User: The target is the bacterial endoribonuclease YbeY: MKAGEPGLALAVQYAVAEPRLPRWRLRRWAGYALAGAAADGLIDFQAAELNVRLVGQAEGRRLNADFRGRDYATNVLTFEYGVDPLGTARGDIVICAPVLAREAREQKKSFVDHATHLTIHGVLHALGYDHIKVREAKRMEALETRILARMGIADPYLLAD

The starting minibinder is: MLNEFEFSEELKEFFEKLRKRNPEMAKAVLDMIEKRSDNMALIAYAGGNTVTITFRFKEENGKLRLTSEIEVKPKEQ

Predicted complex (target, then binder):
Amino acid sequence: MKAGEPGLALAVQYAVAEPRLPRWRLRRWAGYALAGAAADGLIDFQAAELNVRLVGQAEGRRLNADFRGRDYATNVLTFEYGVDPLGTARGDIVICAPVLAREAREQKKSFVDHATHLTIHGVLHALGYDHIKVREAKRMEALETRILARMGIADPYLLAD
Amino acid sequence: MLNEFEFSEELKEFFEKLRKRNPEMAKAVLDMIEKRSDNMALIAYAGGNTVTITFRFKEENGKLRLTSEIEVKPKEQ
């Protein structure tokens, strides 16, 4: 590990099988997101401990109802726990694989490209990035676009609307 | 929730010592443990699972390091 690169400890649980999202791919994507966030500098951290759980439609629906009060499965739920005094950020990320697959079909994206974006989005939220206020949303989206460009993935925010 | 969070006697002694030496660190760590444990309990419940979170503390070259590992398993019937 080179000096200055963020450390990463990643746990992955598969409540559903999703062969397109093996642990090595999720780890790679999280690494890109951490490197991008470290370069951006908004969040002062040295390492991240992240947990990713892939769930199906029914579990995703229950979780979204329990945590957000909405009776449908959403694509990603994130929980951030801050950065401890030694610089370790911690977060939990729940990804509903069937929702990602449906969204990719609807948006005419490859599943892998769509999952890359949403995984990075979830990691940035777990670090403390916010998407509620306009200025914060634009900063987070610009960072996501830069991270994705390094992986050869098109800007997900270039939509006609 | 599904389970109350309990500390081992060794961990309780460690936190008492940490609180005296570095109260800001102790508070930050306990707050994180409580919040994450609450969230993980709800996640485990939604899937019919149990969750174990293991916290390890190491002192190396005068620095305190905290690591955690999460294990989620289906509940036994």
């Amino acid at each position: 590990m080179k000096a200055g690169e963020p450390g990463l400890a990643l746990a992955v649980q598969y409540a559903v099988a999703e062969p397109r999202l093996p642990r090595w791919r999720l780890r790679r994507w999280a690494g890109y997101a951490l490197a991008g966030a470290a370069a951006d500098g908004l969040i002062d951290f040295q390492a991240a401990e992240l947990n990713v759980r892939l769930v199906g439609q029914a579990e995703g629906r229950r979780l979204n109802a329990d945590f957000r009060g909405r009776d449908y499965a959403t694509n990603v739920l994130t929980f951030e726990y801050g950065v401890d005094p030694l610089g370790t950020a911690r977060g939990d990320i729940v990804i509903c694989a069937p929702v990602l697959a449906r969204e990719a079909r609807e948006q005419k994206k490859s599943f892998v490209d769509h999952a890359t974006h949403l995984t990075i989005h979830g990691v940035l939220h777990a670090l403390g990035y916010d998407h509620i206020k306009v200025r914060e949303a634009k900063r987070m989206e610009a960072l996501e676009t830069r991270i994705l460009a390094r992986m050869g993935i098109a800007d997900p925010y270039l939509l006609a609307d | 929730m599904l389970n109350e969070f309990e500390f081992s006697e060794e961990l309780k002694e460690f936190f008492e010592k940490l609180r005296k030496r570095n109260p800001e660190m102790a508070k930050a760590v306990l707050d994180m443990i409580e919040k994450r444990s609450d969230n993980m309990a709800l996640i485990a419940y939604a899937g019919g699972n149990t969750v174990t979170i293991t916290f390890r503390f190491k002192e190396e070259n005068g620095k305190l390091r905290l690591t955690s590992e999460i294990e989620v398993k289906p509940k036994e019937q």

All structures here are model-generated, and every effect on binding is predicted from them, not measured.

Does K35->I compromise binding relative to the running best, our starting design?

Expert: Yes, it is predicted to compromise it severely. K35, on the binder's second helix, lies against target Y81, and the mutant has no reliable bound structure. A short, branched isoleucine may be unable to follow the ring as flexible lysine does.

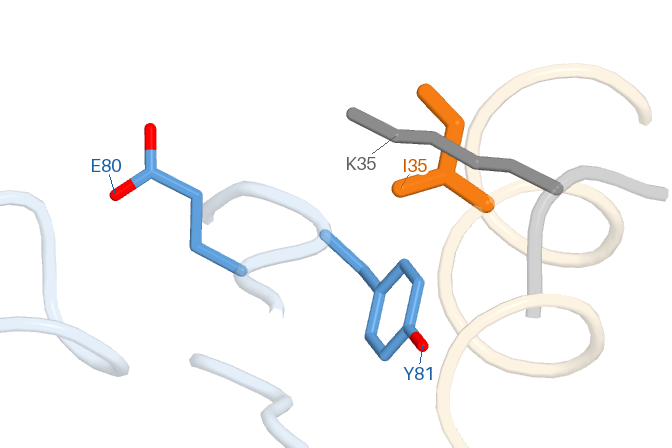
K35->I overlaid on the earlier pose near target E80 and Y81, with the old side chain gray, the new one orange and target residues blue. The close-ups each come from a single predicted structure, whose polar contacts are dashed; the text counts only contacts that most of the models share.

User: Is binding diminished in the N39->Y + L42->I + A46->Y + N49->D mutant?

Expert: Yes, the prediction is diminished binding. Originally, N39 hydrogen-bonds to target Y81 and joins L42 against target F67, A46 sits against target L63, and N49 grazes target R53. The tyrosines may crowd this patch, but without a dependable pose, no single edit can be blamed.

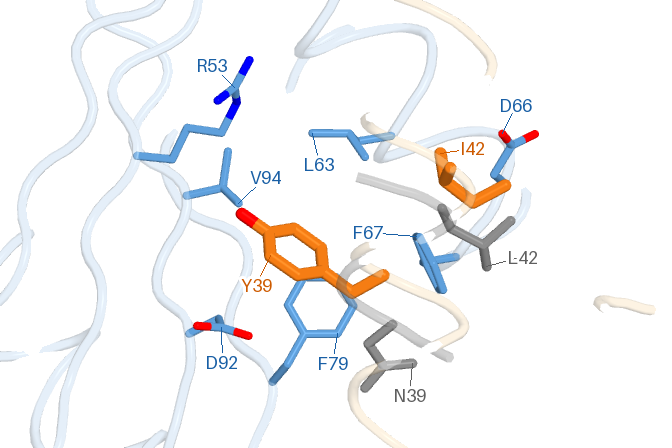
N39->Y and L42->I among target L63, F67 and F79.

User: How does binding shift, if at all, with M25->L + L42->V?

Expert: It shifts sharply downward in the model. M25 rests on the target's P85 and L86 loop, and L42 on target F67. Both replacements stay hydrophobic but have less reach, which may be why no convincing complex emerges.

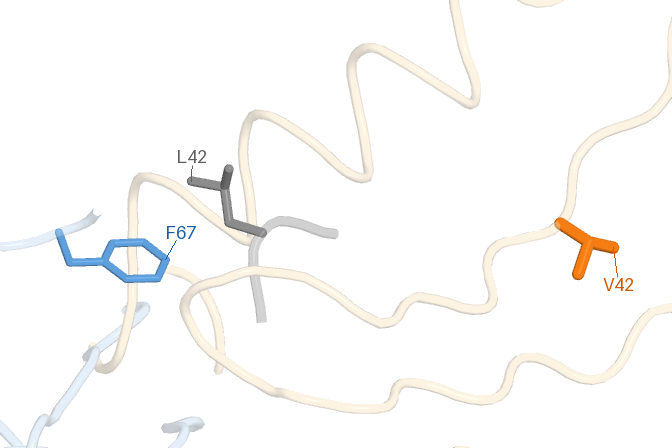
L42->V overlaid on the earlier pose beside target F67.

User: Suppose someone swapped in R36->K + G47->H. Would that be an upgrade?

Expert: No, a large predicted downgrade, with the binder's placement uncertain. R36 leans on target Y81, forms a salt bridge with target D92 and hydrogen-bonds to the target's G91 backbone. Lysine keeps the charge but lacks arginine's flat, versatile bonding group. Histidine also adds bulk where G47 skims target E59 and R62.

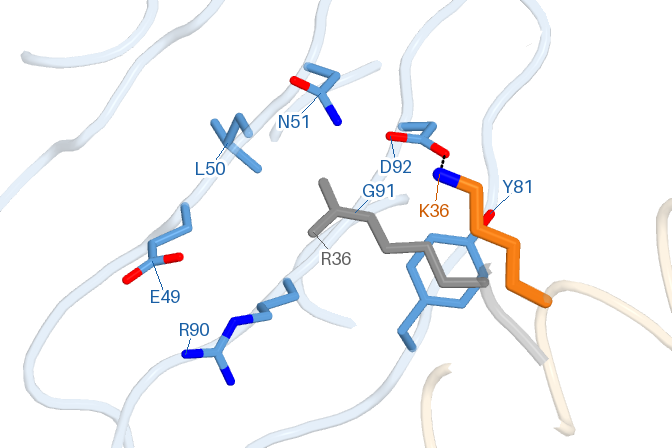
R36->K near target Y81, G91 and D92.

User: Does M25->R + R36->K + L42->I + L66->I compromise binding?

Expert: Yes, the model ranks it lower and finds no firm pose. The edits put a charge beside target P85 and L86, replace the arginine at target D92, and reshape the contact with target F67. They also alter L66, on the third strand, whose backbone hydrogen-bonds with target R90. Their effects cannot be separated.

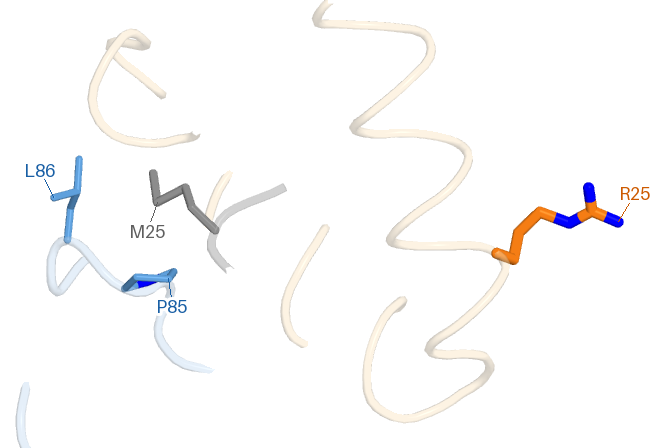
M25->R overlaid on the earlier pose beside target P85 and L86.

User: Is binding diminished with G47->F?

Expert: Yes, computed binding is greatly diminished. Glycine only brushes target E59 and R62, and phenylalanine leaves no trustworthy pose. Together with the histidine mutant, this suggests that this spot on the second helix has little room for a ring.

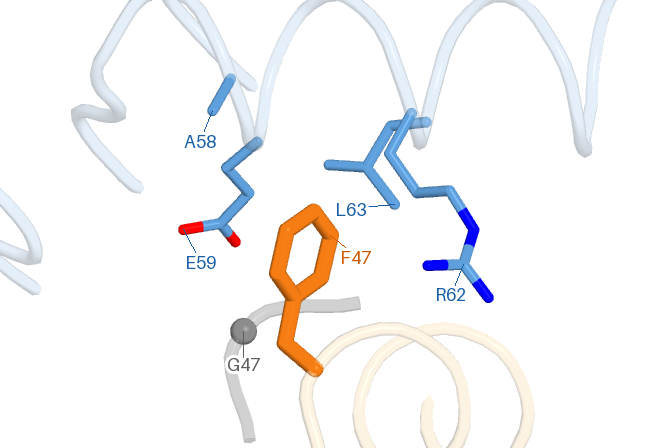
G47->F near target E59, R62 and L63.

User: Which way does binding shift with R36->Q + L66->V?

Expert: Far downward, by prediction. Neutral glutamine cannot keep R36's salt bridge to target D92, a plausible cause. Valine could in principle retain L66's backbone bond to target R90, but the complex is too uncertain to tell.

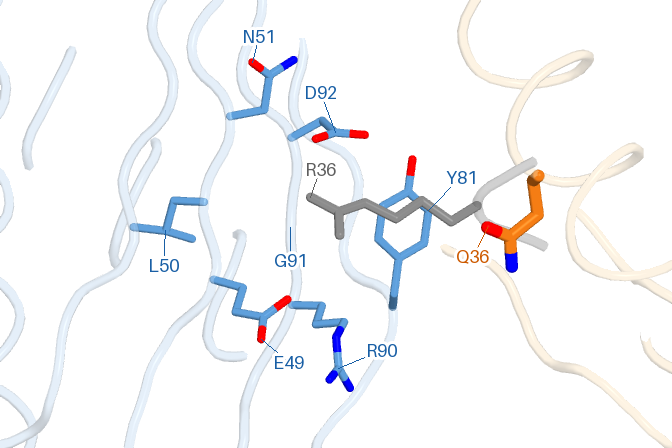
R36->Q near target Y81, R90 and D92.

User: Would T67->S + V72->L be an upgrade?

Expert: Yes, a predicted upgrade, and it becomes the running best. Both edits are on the third strand. Serine grazes target E49, as threonine did, and now target R90 too. Leucine keeps valine's contact with target Q13, perhaps fitting it better with its longer reach. Binder R36 also gains a salt bridge to target E49, though neither edit can take sole credit.

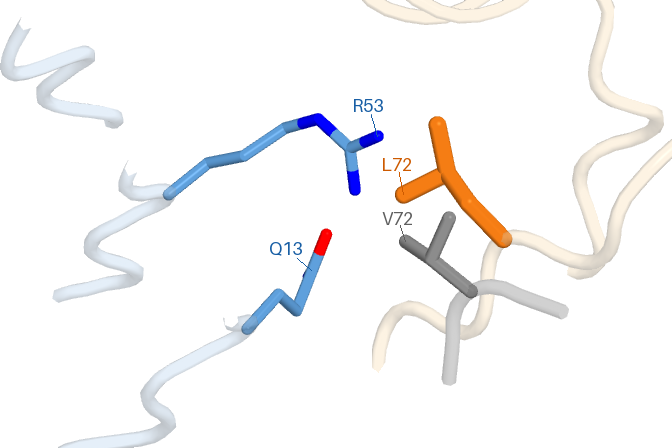
V72->L beside target Q13 and R53.

User: Does E4->G + M25->Q + N39->I + L42->K compromise binding relative to the new running best?

Expert: No, it's a predicted improvement, and these edits carry forward. I39 gives up asparagine's hydrogen bond to target Y81 and nestles against target F67, F79 and Y81. A hydrophobic side chain plausibly suits that aromatic cluster, although the edit is not tested alone. Q25 still meets target P85, K42 still meets target F67, presumably through its hydrocarbon stem, and position 4 makes no lasting contact.

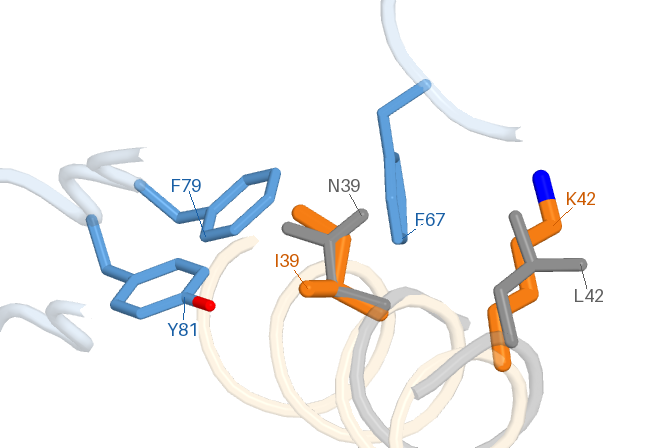
N39->I and L42->K against target F67, F79 and Y81.

User: Is binding diminished with K35->I + S68->R?

Expert: Yes, heavily diminished in the prediction, with no settled pose. In the running best, K35 hydrogen-bonds to the target's E80 backbone, which isoleucine's side chain cannot do. S68 bonds to target E49 through both backbone and side chain, and arginine may be too large there. Since K35->I already hurts alone, arginine's share is unclear.

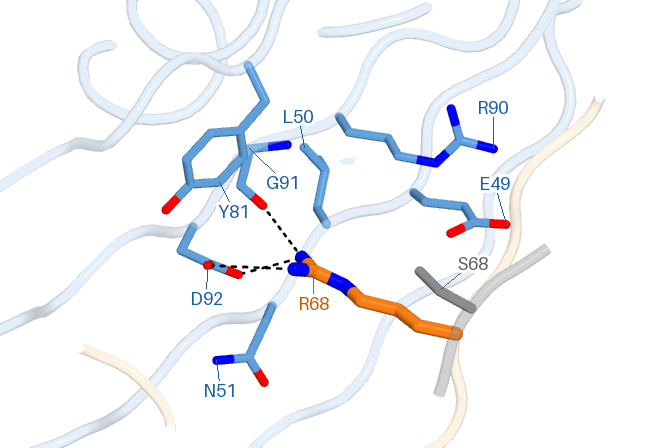
S68->R near target E49, N51 and R90.

User: How does binding shift with I70->K?

Expert: Modelled binding drops steeply, and no credible pose remains. I70 lies against N51 on a target strand. Isoleucine favors strands and offers a compact nonpolar surface, so a flexible, charged lysine may spoil that fit.

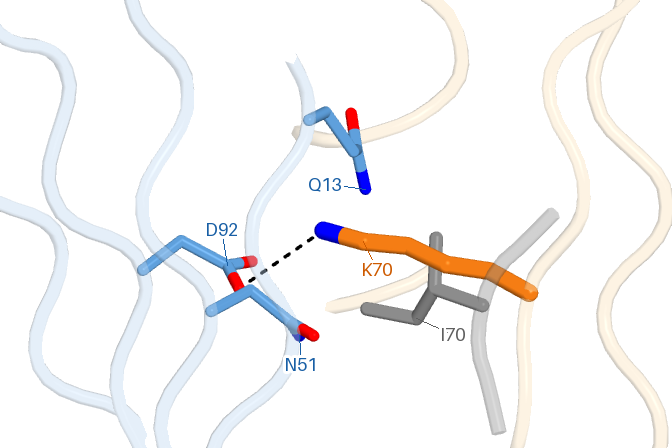
I70->K near target Q13, N51 and D92.

User: Suppose someone swapped in F55->Y. Is that an upgrade?

Expert: Yes, the model calls it an upgrade, so it joins the running best. F55, on the second strand, has no lasting target contact, whereas tyrosine just reaches target R90. Binder F57 now meets target L86, while R36 loses its bridge to target E49. The added hydroxyl may subtly adjust how the sheet sits.

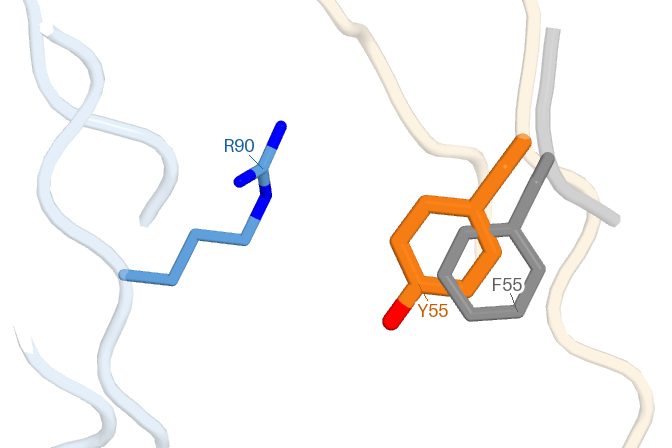
F55->Y beside target R90.

User: Does M32->W + Y55->I compromise binding?

Expert: Yes, badly, according to the prediction. Tryptophan touches target Y81 and R90 as methionine does, but I55 no longer reaches R90. Binder V29 also loses target P85, and binder M40 loses target D92. A bulky tryptophan could be displacing the helix, or the missing tyrosine could be responsible.

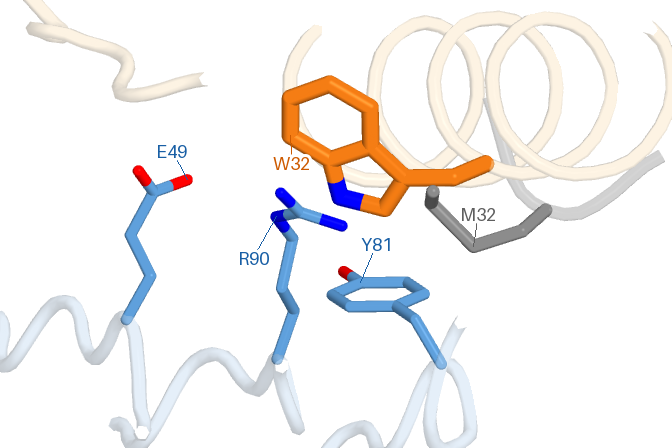
M32->W near target E49, Y81 and R90.

User: Is binding diminished with L11->D + V29->I?

Expert: No, predicted binding is enhanced, and both edits are kept. Position 11, on the first helix, has no stable target contact either way. Position 29 stays against target P85, where isoleucine's extra carbon may cover the proline better. The contacts themselves do not explain the gain.

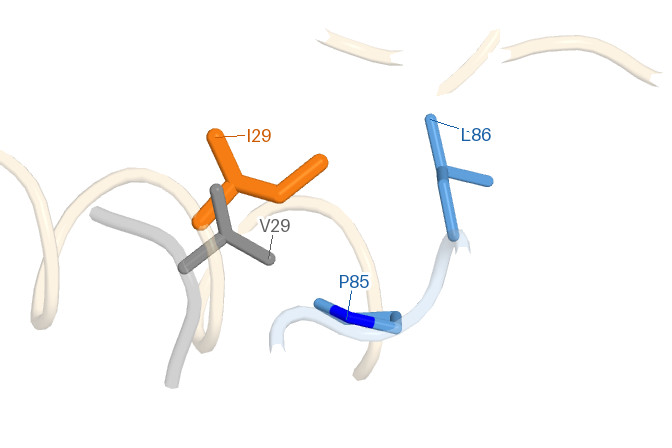
V29->I beside target P85 and L86.

User: How does binding shift with K35->Q + Y55->W + L64->R + L66->E?

Expert: Strongly downward in the model. Q35 stays against target Y81 but loses the bond to the target's E80 backbone, and R64 abandons leucine's contact with target L86. E66 loses the backbone bond to target R90 and brings negative charge near target D84, probably a repulsion. W55 still skims R90. Binder R36 regains its bridge to target E49, evidently without compensating.

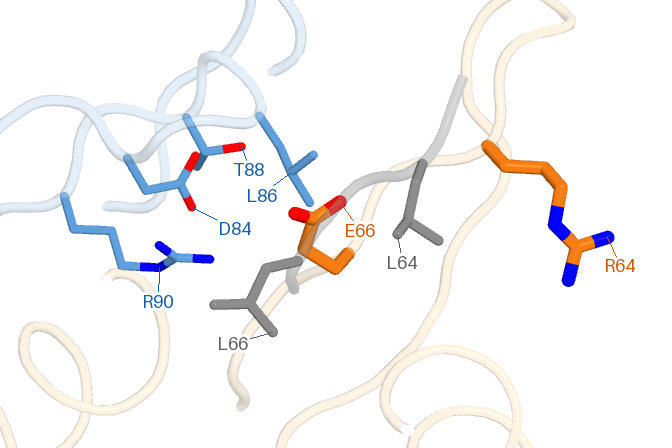
L66->E and L64->R near target D84, L86 and R90.

User: Would I29->V + K35->E + L64->I + R65->E be an upgrade?

Expert: No, a major computed downgrade. V29 keeps target P85, but E35 loses the bond to the target's E80 backbone, as its carboxylate cannot donate a hydrogen bond. The grip on target L86 also loosens: I64 only grazes it, and binder F57 lets go. E65 sheds arginine's light contacts with target Q46, A47 and T88. Any of these losses could contribute.

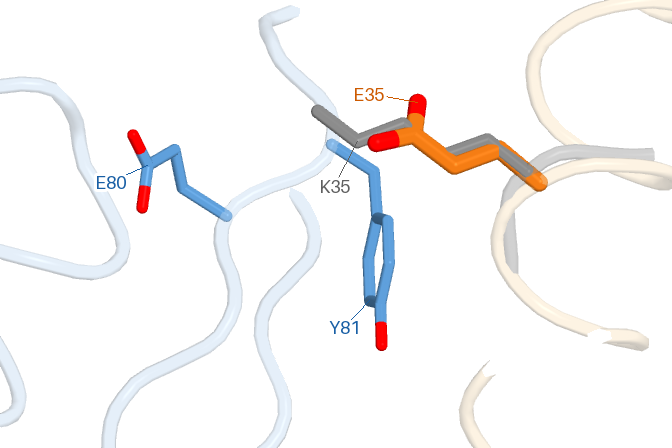
K35->E beside target E80 and Y81.

User: Does L66->N + L72->F compromise binding?

Expert: Yes, the predicted loss is large despite some new contacts. N66 hydrogen-bonds to target T88 and R90, where leucine bonds through its backbone to R90, and F72 reaches target R53 as well as Q13. However, binder M32 moves from target R90 to D84, and K35 loses its bond to the target's E80 backbone. The new contacts may come at the expense of the helix's fit.

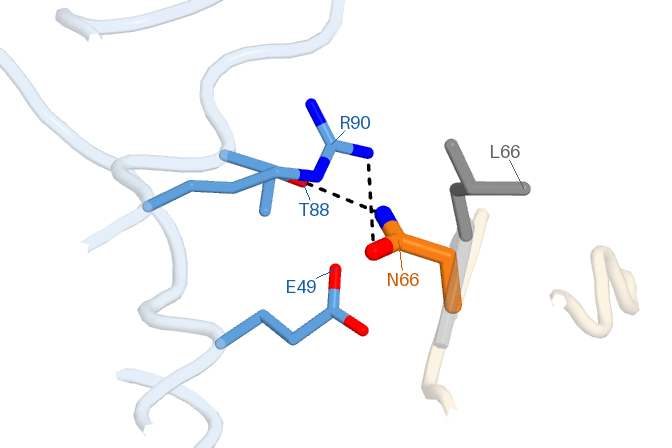
L66->N near target T88 and R90, with the old binder overlaid on the new pose.

User: Is binding diminished with M40->I + K42->R + R65->Y + L66->K?

Expert: Yes, it is predicted to be much diminished, and no reliable complex forms. The edits alter M40 against target D92, K42 against target F67, and the strand running past target T88 and R90. Lysine near R90 might be repelled, but that remains a guess.

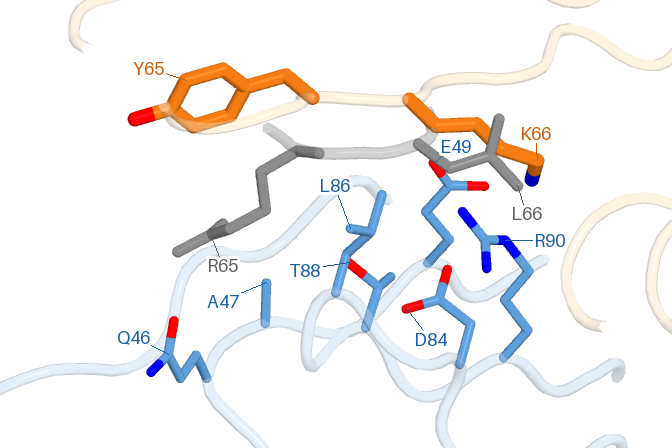
L66->K and R65->Y near target L86, T88 and R90.

User: How does binding shift with R36->Y + S67->W?

Expert: It shifts far downward in the prediction. Y36 keeps target Y81, touches target R90 and hydrogen-bonds to target N51, but forfeits the salt bridge to target D92. W67 spreads over target A9, A47 and E49, while binder M40 loses D92 and I70 loses N51. The rings seem to disturb the fit more than their contacts repay.

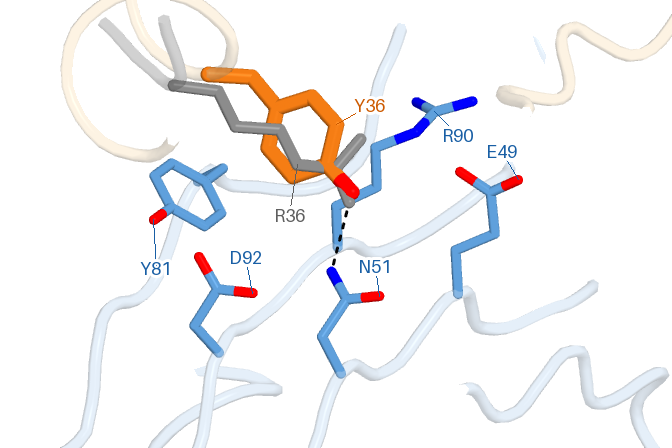
R36->Y near target N51, Y81, R90 and D92.

User: Which design is best overall?

Expert: The best carries E4->G + L11->D + M25->Q + V29->I + N39->I + L42->K + F55->Y + T67->S + V72->L. It has a confidently modelled interface and is predicted to bind far better than the start. Its sequence is: MLNGFEFSEEDKEFFEKLRKRNPEQAKAILDMIEKRSDIMAKIAYAGGNTVTITYRFKEENGKLRLSSEIELKPKEQ

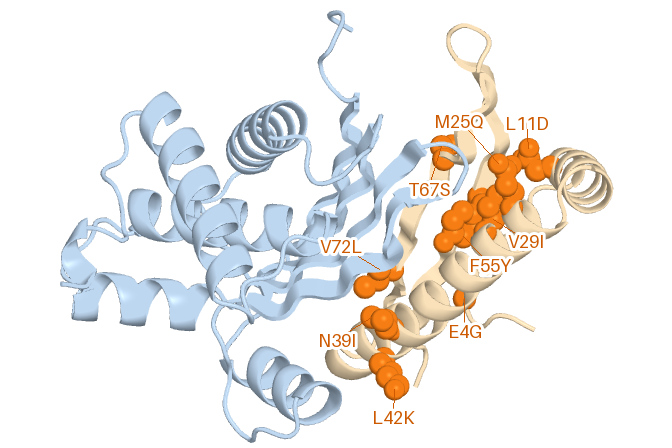
The final complex, with the target pale blue, the binder pale orange and side chains that differ from the start as orange spheres.

User: What does this target want from a binder?

Expert: The predictions favor a helix and a strand working together. On the helix, I39, I43 and A46 offer nonpolar surface to the target patch formed by L63, F67, F79 and Y81, with K42 alongside. Long, positively charged side chains suit positions 35 and 36: lysine for the target's E80 backbone and Y81, and arginine for target D92. Every mutant replacing either ranks lower, although only K35->I is tested alone. Binder Q25, A28, I29, F57 and L64 cover the target's P85 and L86 loop with mostly hydrophobic contacts, while flexible M32 meets target R90, with tyrosine favored nearby at 55.

Along the strand, the predictions favor leucine at 66, its backbone bonded to target R90, a small serine at 68 for target E49, and aliphatic I70 and L72 against target N51 and Q13.

They disfavor phenylalanine at binder position 47 and lysine at 70. Less certainly, since those edits come in groups, they disfavor charges at 64 and 66 and large rings at 32, 46, 67 and 72. Modest changes that preserve the existing fit fare better in the models than added contacts that disrupt it.